Replacements in a nanobody against an HPF/RaiA family protein

An arginine stood out from a strand of the target, the HPF/RaiA family ribosome-associated protein of Pseudoalteromonas, at a site that also took in the preceding loop and a neighbouring helix. All structures and binding outcomes here were computed, and none was measured in an experiment.

Target sequence: MKLNFRATGKRIAQATKAQLAKLATNKFMRYDAHIRKVRIDVDEQPCQRHGVLTICKVEVLLPGLPSVSVRAKGKNMMQVIKRALCDSELLLARQFNRVA

Starting nanobody: QVQLVESGGGLVQAGGSLRLSCAASGFTPSQYGDGWYRQAPGKQRELVAAILTKLHWITGDSVKGRFTISRGNAKNTVYLQMNSLSVEDTAVYYCARFNPHDFPSILRGDPEYWGQGTQVTVSS

Backbone model:
């Protein structure tokens, strides 16, 4: 599978991107035969109460099958990204492991 | 009585855009999923897009990047924004409602509730 990480309006240190890429790879490896690409987009949303919230969108492209997309938002960037990856893995598990 | 009513179908030129709407009424308040399916003549019905929660959605491979599913503020209306239409998008489009915890039924094209369908025809 290909992993595509994009940050818009928010700067993310290269070491952090490498950590997130490793985390994403580990979570999705058991579905590797089904996944062409994983796109991870990180952006900002203005919030009156908190100033800025992080938004993370994950899209998993499955050739010949519908793509699965999730979004998470919150104040802590790493928690938001981890939540989006976790939700993505859960949806994939339900699609490919339905008997379990 | 529960009801799903589609609107916004019609004839459009290739390259054009169209927005479908689906109004839901009579449903018990609950966390439903909403989706759009389509069926071209002689083809199997296929999932176009589904929204499971405001945070989780599914997009059909053939419409990726062109079609967007969304909900109205009151959660009683579901939209399908269709851009960059081609002749291959010609089909009857159906609104559907389902339990978001039944992911396999969404993929099998077996939601609990269906609308009547609205025809979309794309001319070259």
């Amino acid at each position: 599978m290909k992993l595509n990480f994009r940050a818009t309006g928010k700067r993310i240190a290269q070491a952090t991107k490498a950590q997130l890429a490793k985390l994403a790879t580990n979570k999705f490896m058991r579905y590797d035969a089904h996944i062409r690409k994983v796109r991870i987009d990180v952006d900002e949303q203005p919030c009156q109460r908190h100033g800025v919230l992080t938004i993370c969108k994950v899209e998993v492209l499955l050739p010949g099958l519908p793509s699965v997309s999730v979004r998470a938002k919150g104040k802590n960037m790493m928690q938001v990204i981890k939540r989006a990856l976790c939700d993505s893995e859960l949806l994939l598990a339900r699609q490919f492991n339905r008997v379990a | 009585q529960v009801q799903l009513v589609e609107s916004g179908g019609g004839l459009v030129q290739a390259g054009g855009s169209l927005r479908l709407s689906c109004a839901a009424s009579g449903f018990t308040p609950s966390q439903y999923g909403d989706g759009w399916y389509r069926q071209a003549p002689g083809k199997q019905r296929e999932l176009v897009a589904a929204i499971l929660t405001k945070l989780h959605w599914i997009t059909g491979d053939s419409v990726k990047g062109r079609f967007t599913i969304s909900r109205g503020n009151a959660k009683n209306t579901v939209y399908l924004q269709m851009n960059s239409l081609s002749v291959e998008d010609t089909a009857v489009y159906y609104c559907a409602r389902f339990n978001p915890h039944d992911f396999p039924s969404i993929l099998r094209g077996d939601p609990e509730y269906w609308g009547q369908g609205t025809q979309v025809t794309v001319s070259s």

Residues are numbered sequentially along each chain, without an antibody scheme. The binder's CDR2 lay along the strand, with Leu55, Trp57 and Thr59 making backbone hydrogen bonds to target Arg71, Ser69 and Ser67, respectively. In CDR3, Phe103, Pro104 and Leu107 rested against the target around Arg94, Gln95 and Arg98. Each mutant was made from, and compared with, the best sequence so far, the working design.

The first mutant combined His56→Ile, Trp57→Phe and Thr59→Tyr in CDR2 with Asp110→Asn in CDR3, and ranked lower. Three replacements fell on residues holding the target's strand or helix, whereas Asp110 had no steady contact. No reliable complex emerged, so the loss could not be traced.

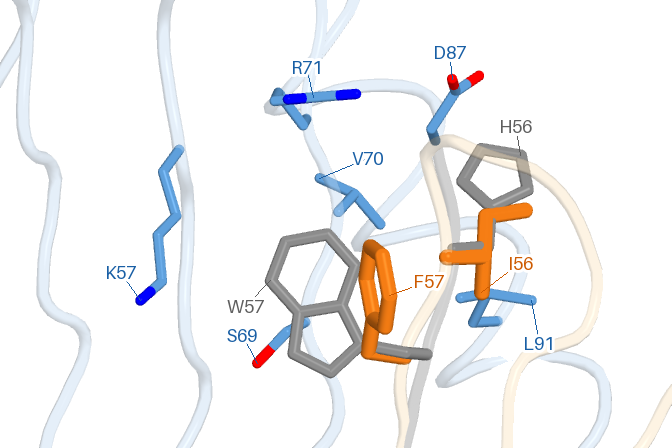
Trp57→Phe and His56→Ile overlaid on the earlier pose, with old side chains gray, new ones orange and target residues, including Val70, Arg71 and Asp87, blue. Only one of the repeated predictions is pictured each time, with dashes for its possible hydrogen bonds; the description keeps to bonds found in a majority of the models.

Leu55→Asp with Trp57→Phe gave a far better predicted binder, which became the working design. Asp55 kept the backbone bond and packing with target Arg71 and added a salt bridge, while binder Lys54 gained a backbone hydrogen bond to the same arginine. Phe57 kept its bond to target Ser69 but lost the tryptophan's packing, making the new charge pair the likelier source of the gain.

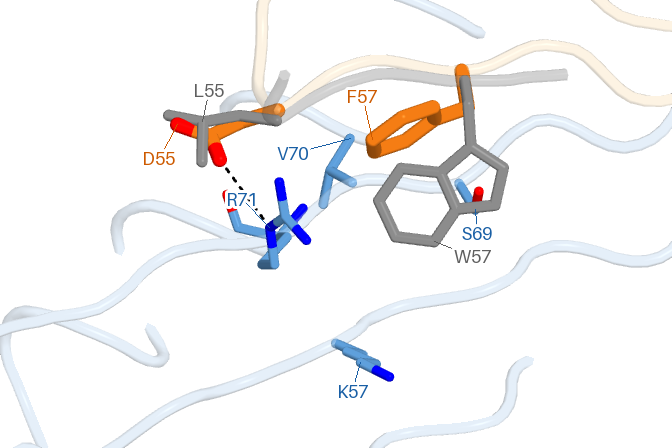
Trp57→Phe and Leu55→Asp beside target Lys57, Ser69, Val70 and Arg71.

With Asp55→Asn and Leu107→Tyr, predicted affinity fell. The leucine had only grazed target Pro66, whereas the tyrosine packed there and hydrogen-bonded to target Gln95. Neutral Asn55, however, gave up the salt bridge to Arg71, which probably outweighed those additions.

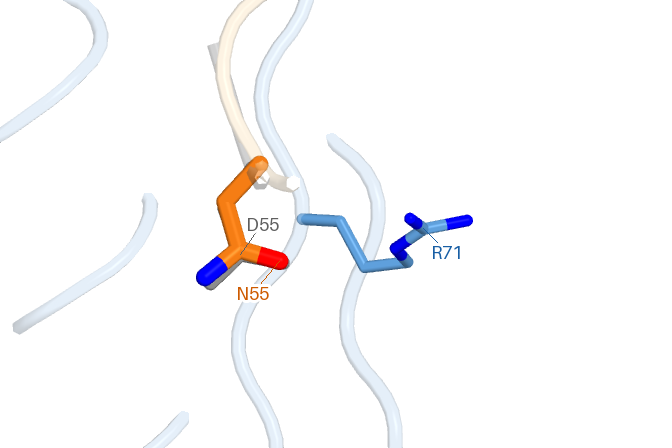
Asp55→Asn beside target Arg71.

The mutant carrying Thr59→Asp and Pro104→Ala ranked far lower. Thr59 had paired with the backbone of target Ser67, and Pro104 had leaned on target Arg98. The mutant could not be placed with confidence, though aspartate generally suits a strand less well than threonine, and removing proline may have loosened CDR3.

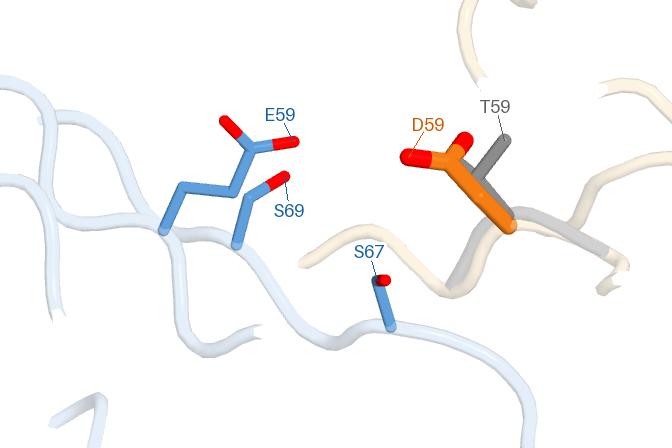
Thr59→Asp overlaid on the earlier pose, near target Glu59, Ser67 and Ser69.

Together, Asp55→Thr, Ile58→His, Phe103→Ile and Pro104→Val made a much poorer predicted binder. They removed the charge facing target Arg71, put a polar ring where Ile58 had met target Pro66, and altered two CDR3 contacts. Without a dependable pose, their effects could not be separated.

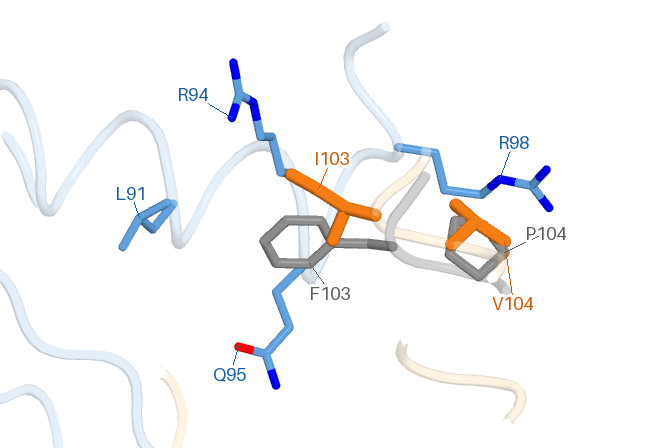
Phe103→Ile and Pro104→Val overlaid on the earlier pose, near target Arg94, Gln95 and Arg98.

His56→Ile alone ranked lower. The histidine had spanned the target's strand and helix, touching Val70, Asp87 and Leu91 and hydrogen-bonding to Asp87. Isoleucine kept the hydrophobic contacts but lost Asp87, and CDR3 shifted its packing, suggesting that this spot favored a polar group as well as bulk.

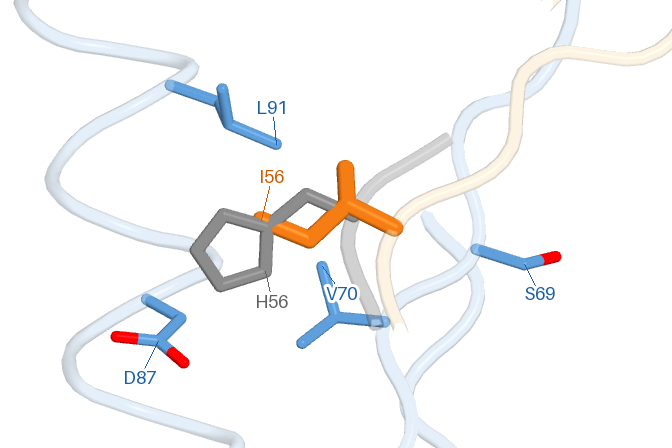
His56→Ile among target Ser69, Val70, Asp87 and Leu91.

After His101→Asp in CDR3, predicted affinity fell. The histidine had packed against target Arg94 and hydrogen-bonded to it. Aspartate formed a salt bridge instead, while binder Pro104 lost touch with target Arg98. The charge pair apparently did not repay the lost packing.

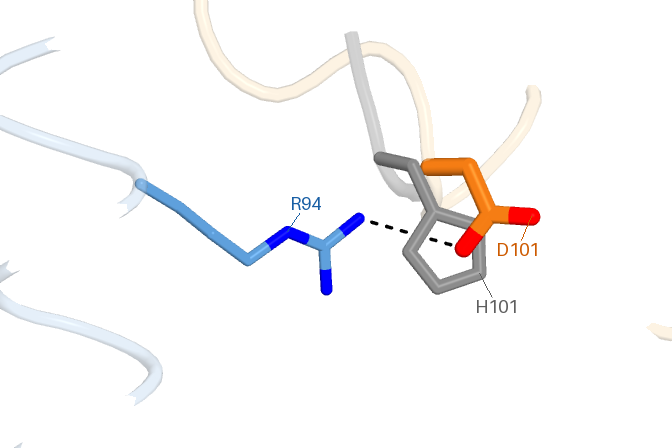
His101→Asp beside target Arg94.

Asp55→Met, Ile58→Phe, His101→Trp and Phe103→Tyr, made together, ranked far lower. This set removed the acidic partner of target Arg71 and enlarged side chains facing target Pro66, Arg94 and Gln95. Lost charge and crowding were both plausible causes, but the modelled complex was too uncertain to tell.

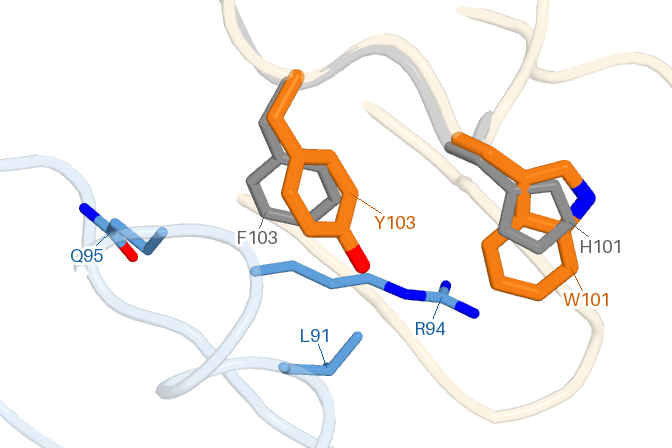
Phe103→Tyr and His101→Trp overlaid on the earlier pose, near target Leu91, Arg94 and Gln95.

Pairing His101→Ser with Phe103→Trp left predicted affinity about level, and the working design stayed. Serine let go of target Arg94, while the larger ring at 103 kept target Arg94 and Gln95 and also reached Val68 and Leu91. The loss and the gain may have cancelled.

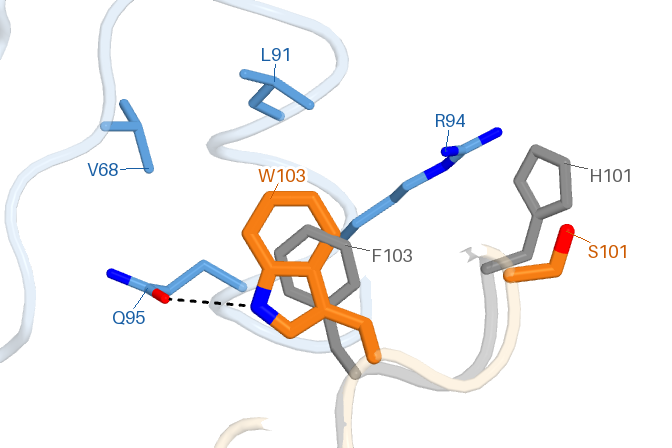
Phe103→Trp and His101→Ser with target Val68, Leu91, Arg94 and Gln95.

A mutant with Gln31→Asn, Lys54→Glu, Phe57→Trp and His101→Asp ranked higher, and all four replacements were carried forward. The restored tryptophan lay across target Ser69, Val70 and Arg71 and added a hydrogen bond to Ser69. Glu54 kept the backbone bond to Arg71, with a charge presumably more welcome there than lysine's. Binder Ile58 and Asp61 picked up target Val68 and Gly64, respectively. Position 31, in CDR1, still had no steady contact, Asp101 only brushed target Arg94, and Pro104 left target Arg98, so the gain probably came from CDR2.

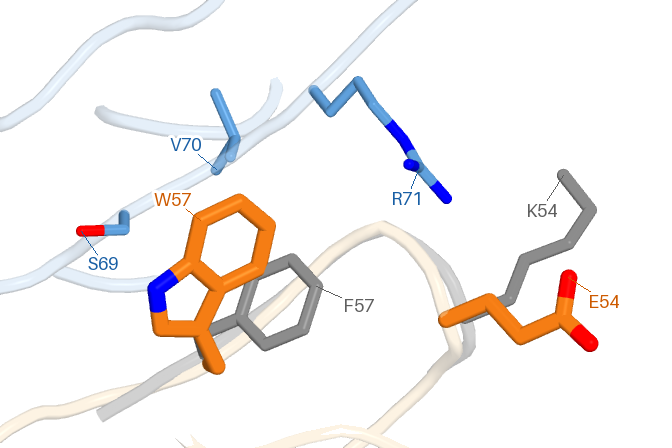
Phe57→Trp and Lys54→Glu beside target Ser69, Val70 and Arg71.

With Asp55→Met as the only replacement, predicted affinity fell sharply. Methionine could not form the salt bridge to target Arg71, and no convincing pose remained. This isolated the importance of Asp55, and agreed with the poorer showing of designs carrying leucine, asparagine or threonine there.

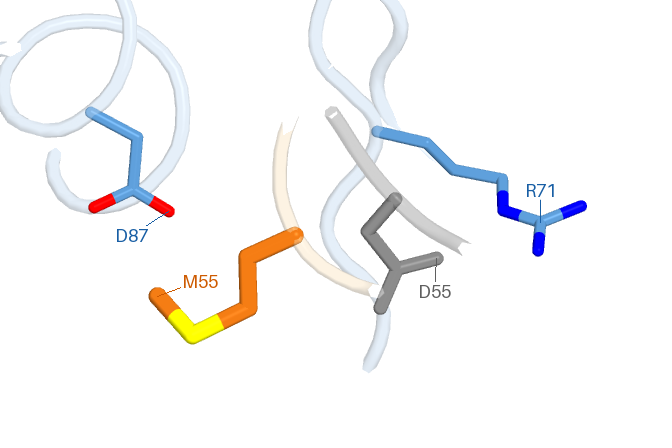
Asp55→Met overlaid on the earlier pose, near target Arg71 and Asp87.

Combining Trp57→Phe, Ile58→Leu, Thr59→Tyr and Phe103→Trp produced a far poorer predicted binder. Three consecutive residues that had followed the target from Pro66 to Arg71 changed at once, along with the ring against the helix. The binding mode became uncertain, and no single replacement could be blamed.

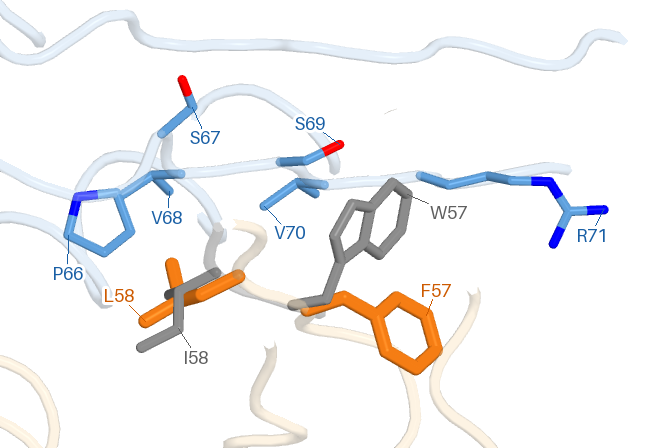
Trp57→Phe and Ile58→Leu along target Pro66 to Arg71.

Phe103→Tyr with Leu107→Gln ranked far lower. Tyr103 still lay against target Arg94 and Gln95, and Gln107 traded the leucine's packing on Gln95 for a hydrogen bond. Such modest changes hardly explained the size of the drop, although taking two polar groups out of water may have been costly.

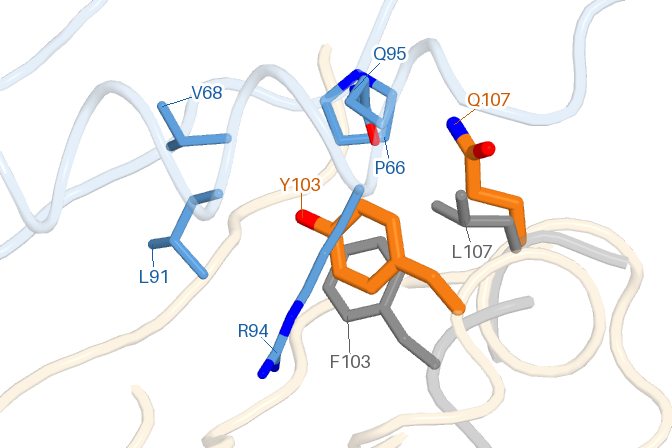
Phe103→Tyr and Leu107→Gln near target Pro66, Val68, Leu91, Arg94 and Gln95.

On its own, Ile58→Leu raised predicted affinity and entered the working design. Leucine kept target Val68 but gave up Pro66, and in CDR3 Asp101 now formed a salt bridge with target Arg94. Moving the side chain's branch point perhaps let the binder settle differently against the helix.

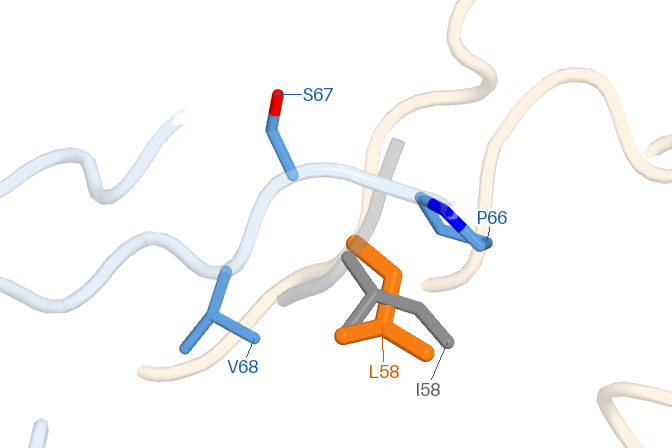
Ile58→Leu beside target Pro66, Ser67 and Val68.

His56→Tyr gave a much poorer predicted binder. Tyrosine retained target Val70 and the hydrogen bond to Asp87 but lost Leu91, and a new backbone hydrogen bond from binder Pro100 to target Arg94 did not compensate. Taken with the isoleucine result, this suggested that histidine suited the position by engaging Asp87 and Leu91 together.

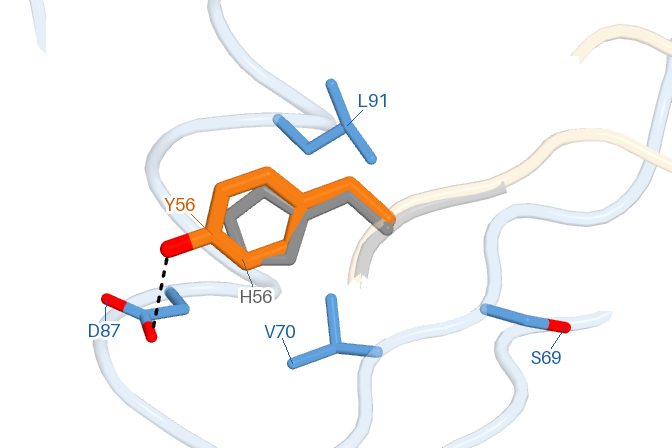
His56→Tyr among target Ser69, Val70, Asp87 and Leu91.

With Leu58→Asn and Phe103→Asp, predicted affinity fell steeply. Nonpolar side chains that had covered target Val68, Arg94 and Gln95 gave way to small polar ones. Lost packing was the likely cause, though there was no trustworthy structure to confirm it.

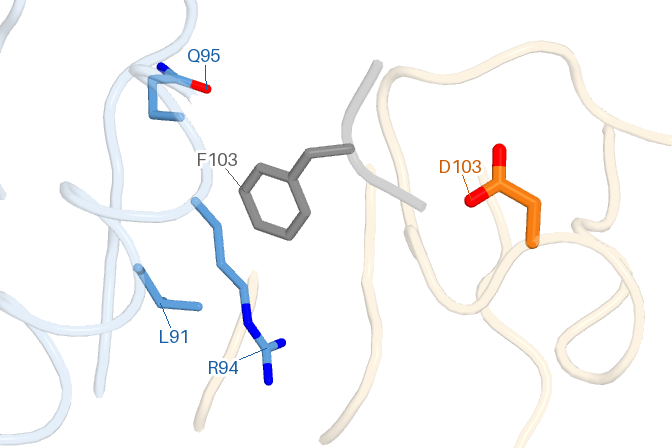
Phe103→Asp overlaid on the earlier pose, near target Leu91, Arg94 and Gln95.

The best design overall carried Gln31→Asn, Lys54→Glu, Leu55→Asp, Ile58→Leu and His101→Asp, with Trp57 as at the outset. It ranked far higher than the starting nanobody, and its interface was predicted with confidence.

Final sequence: QVQLVESGGGLVQAGGSLRLSCAASGFTPSNYGDGWYRQAPGKQRELVAAILTEDHWLTGDSVKGRFTISRGNAKNTVYLQMNSLSVEDTAVYYCARFNPDDFPSILRGDPEYWGQGTQVTVSS

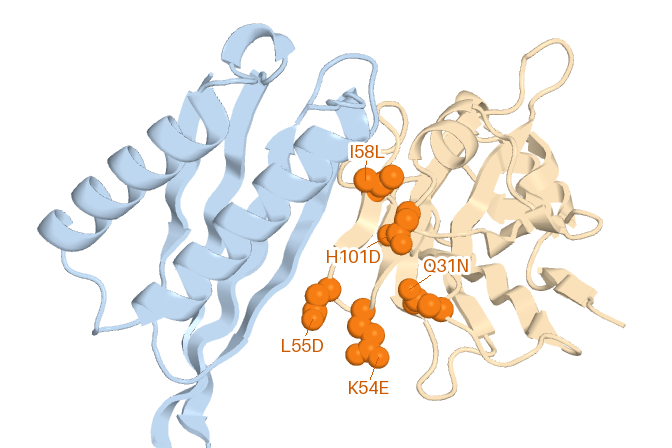
The whole final complex, with the target pale blue, the binder pale orange and side chains that differ from the start as orange spheres.

The predictions favored a CDR2 paired through its backbone with the target strand at binder positions 55, 57 and 59. The clearest preferences were aspartate at 55 for target Arg71, histidine at 56 for target Val70, Asp87 and Leu91, and leucine over isoleucine at 58, against target Val68. Binder Glu54, Trp57 and Thr59 belonged to the best design, though none was tested alone. In CDR3, the favored arrangement kept nonpolar Phe103 and Leu107 against the helix, while Asp101 could pair with target Arg94 but had ranked lower when introduced by itself. The predictions argued against neutral side chains at 55 and isoleucine or tyrosine at 56 and, on the weaker evidence of combined replacements, against tyrosine or aspartate at 59 and more polar residues at 58, 103 and 107.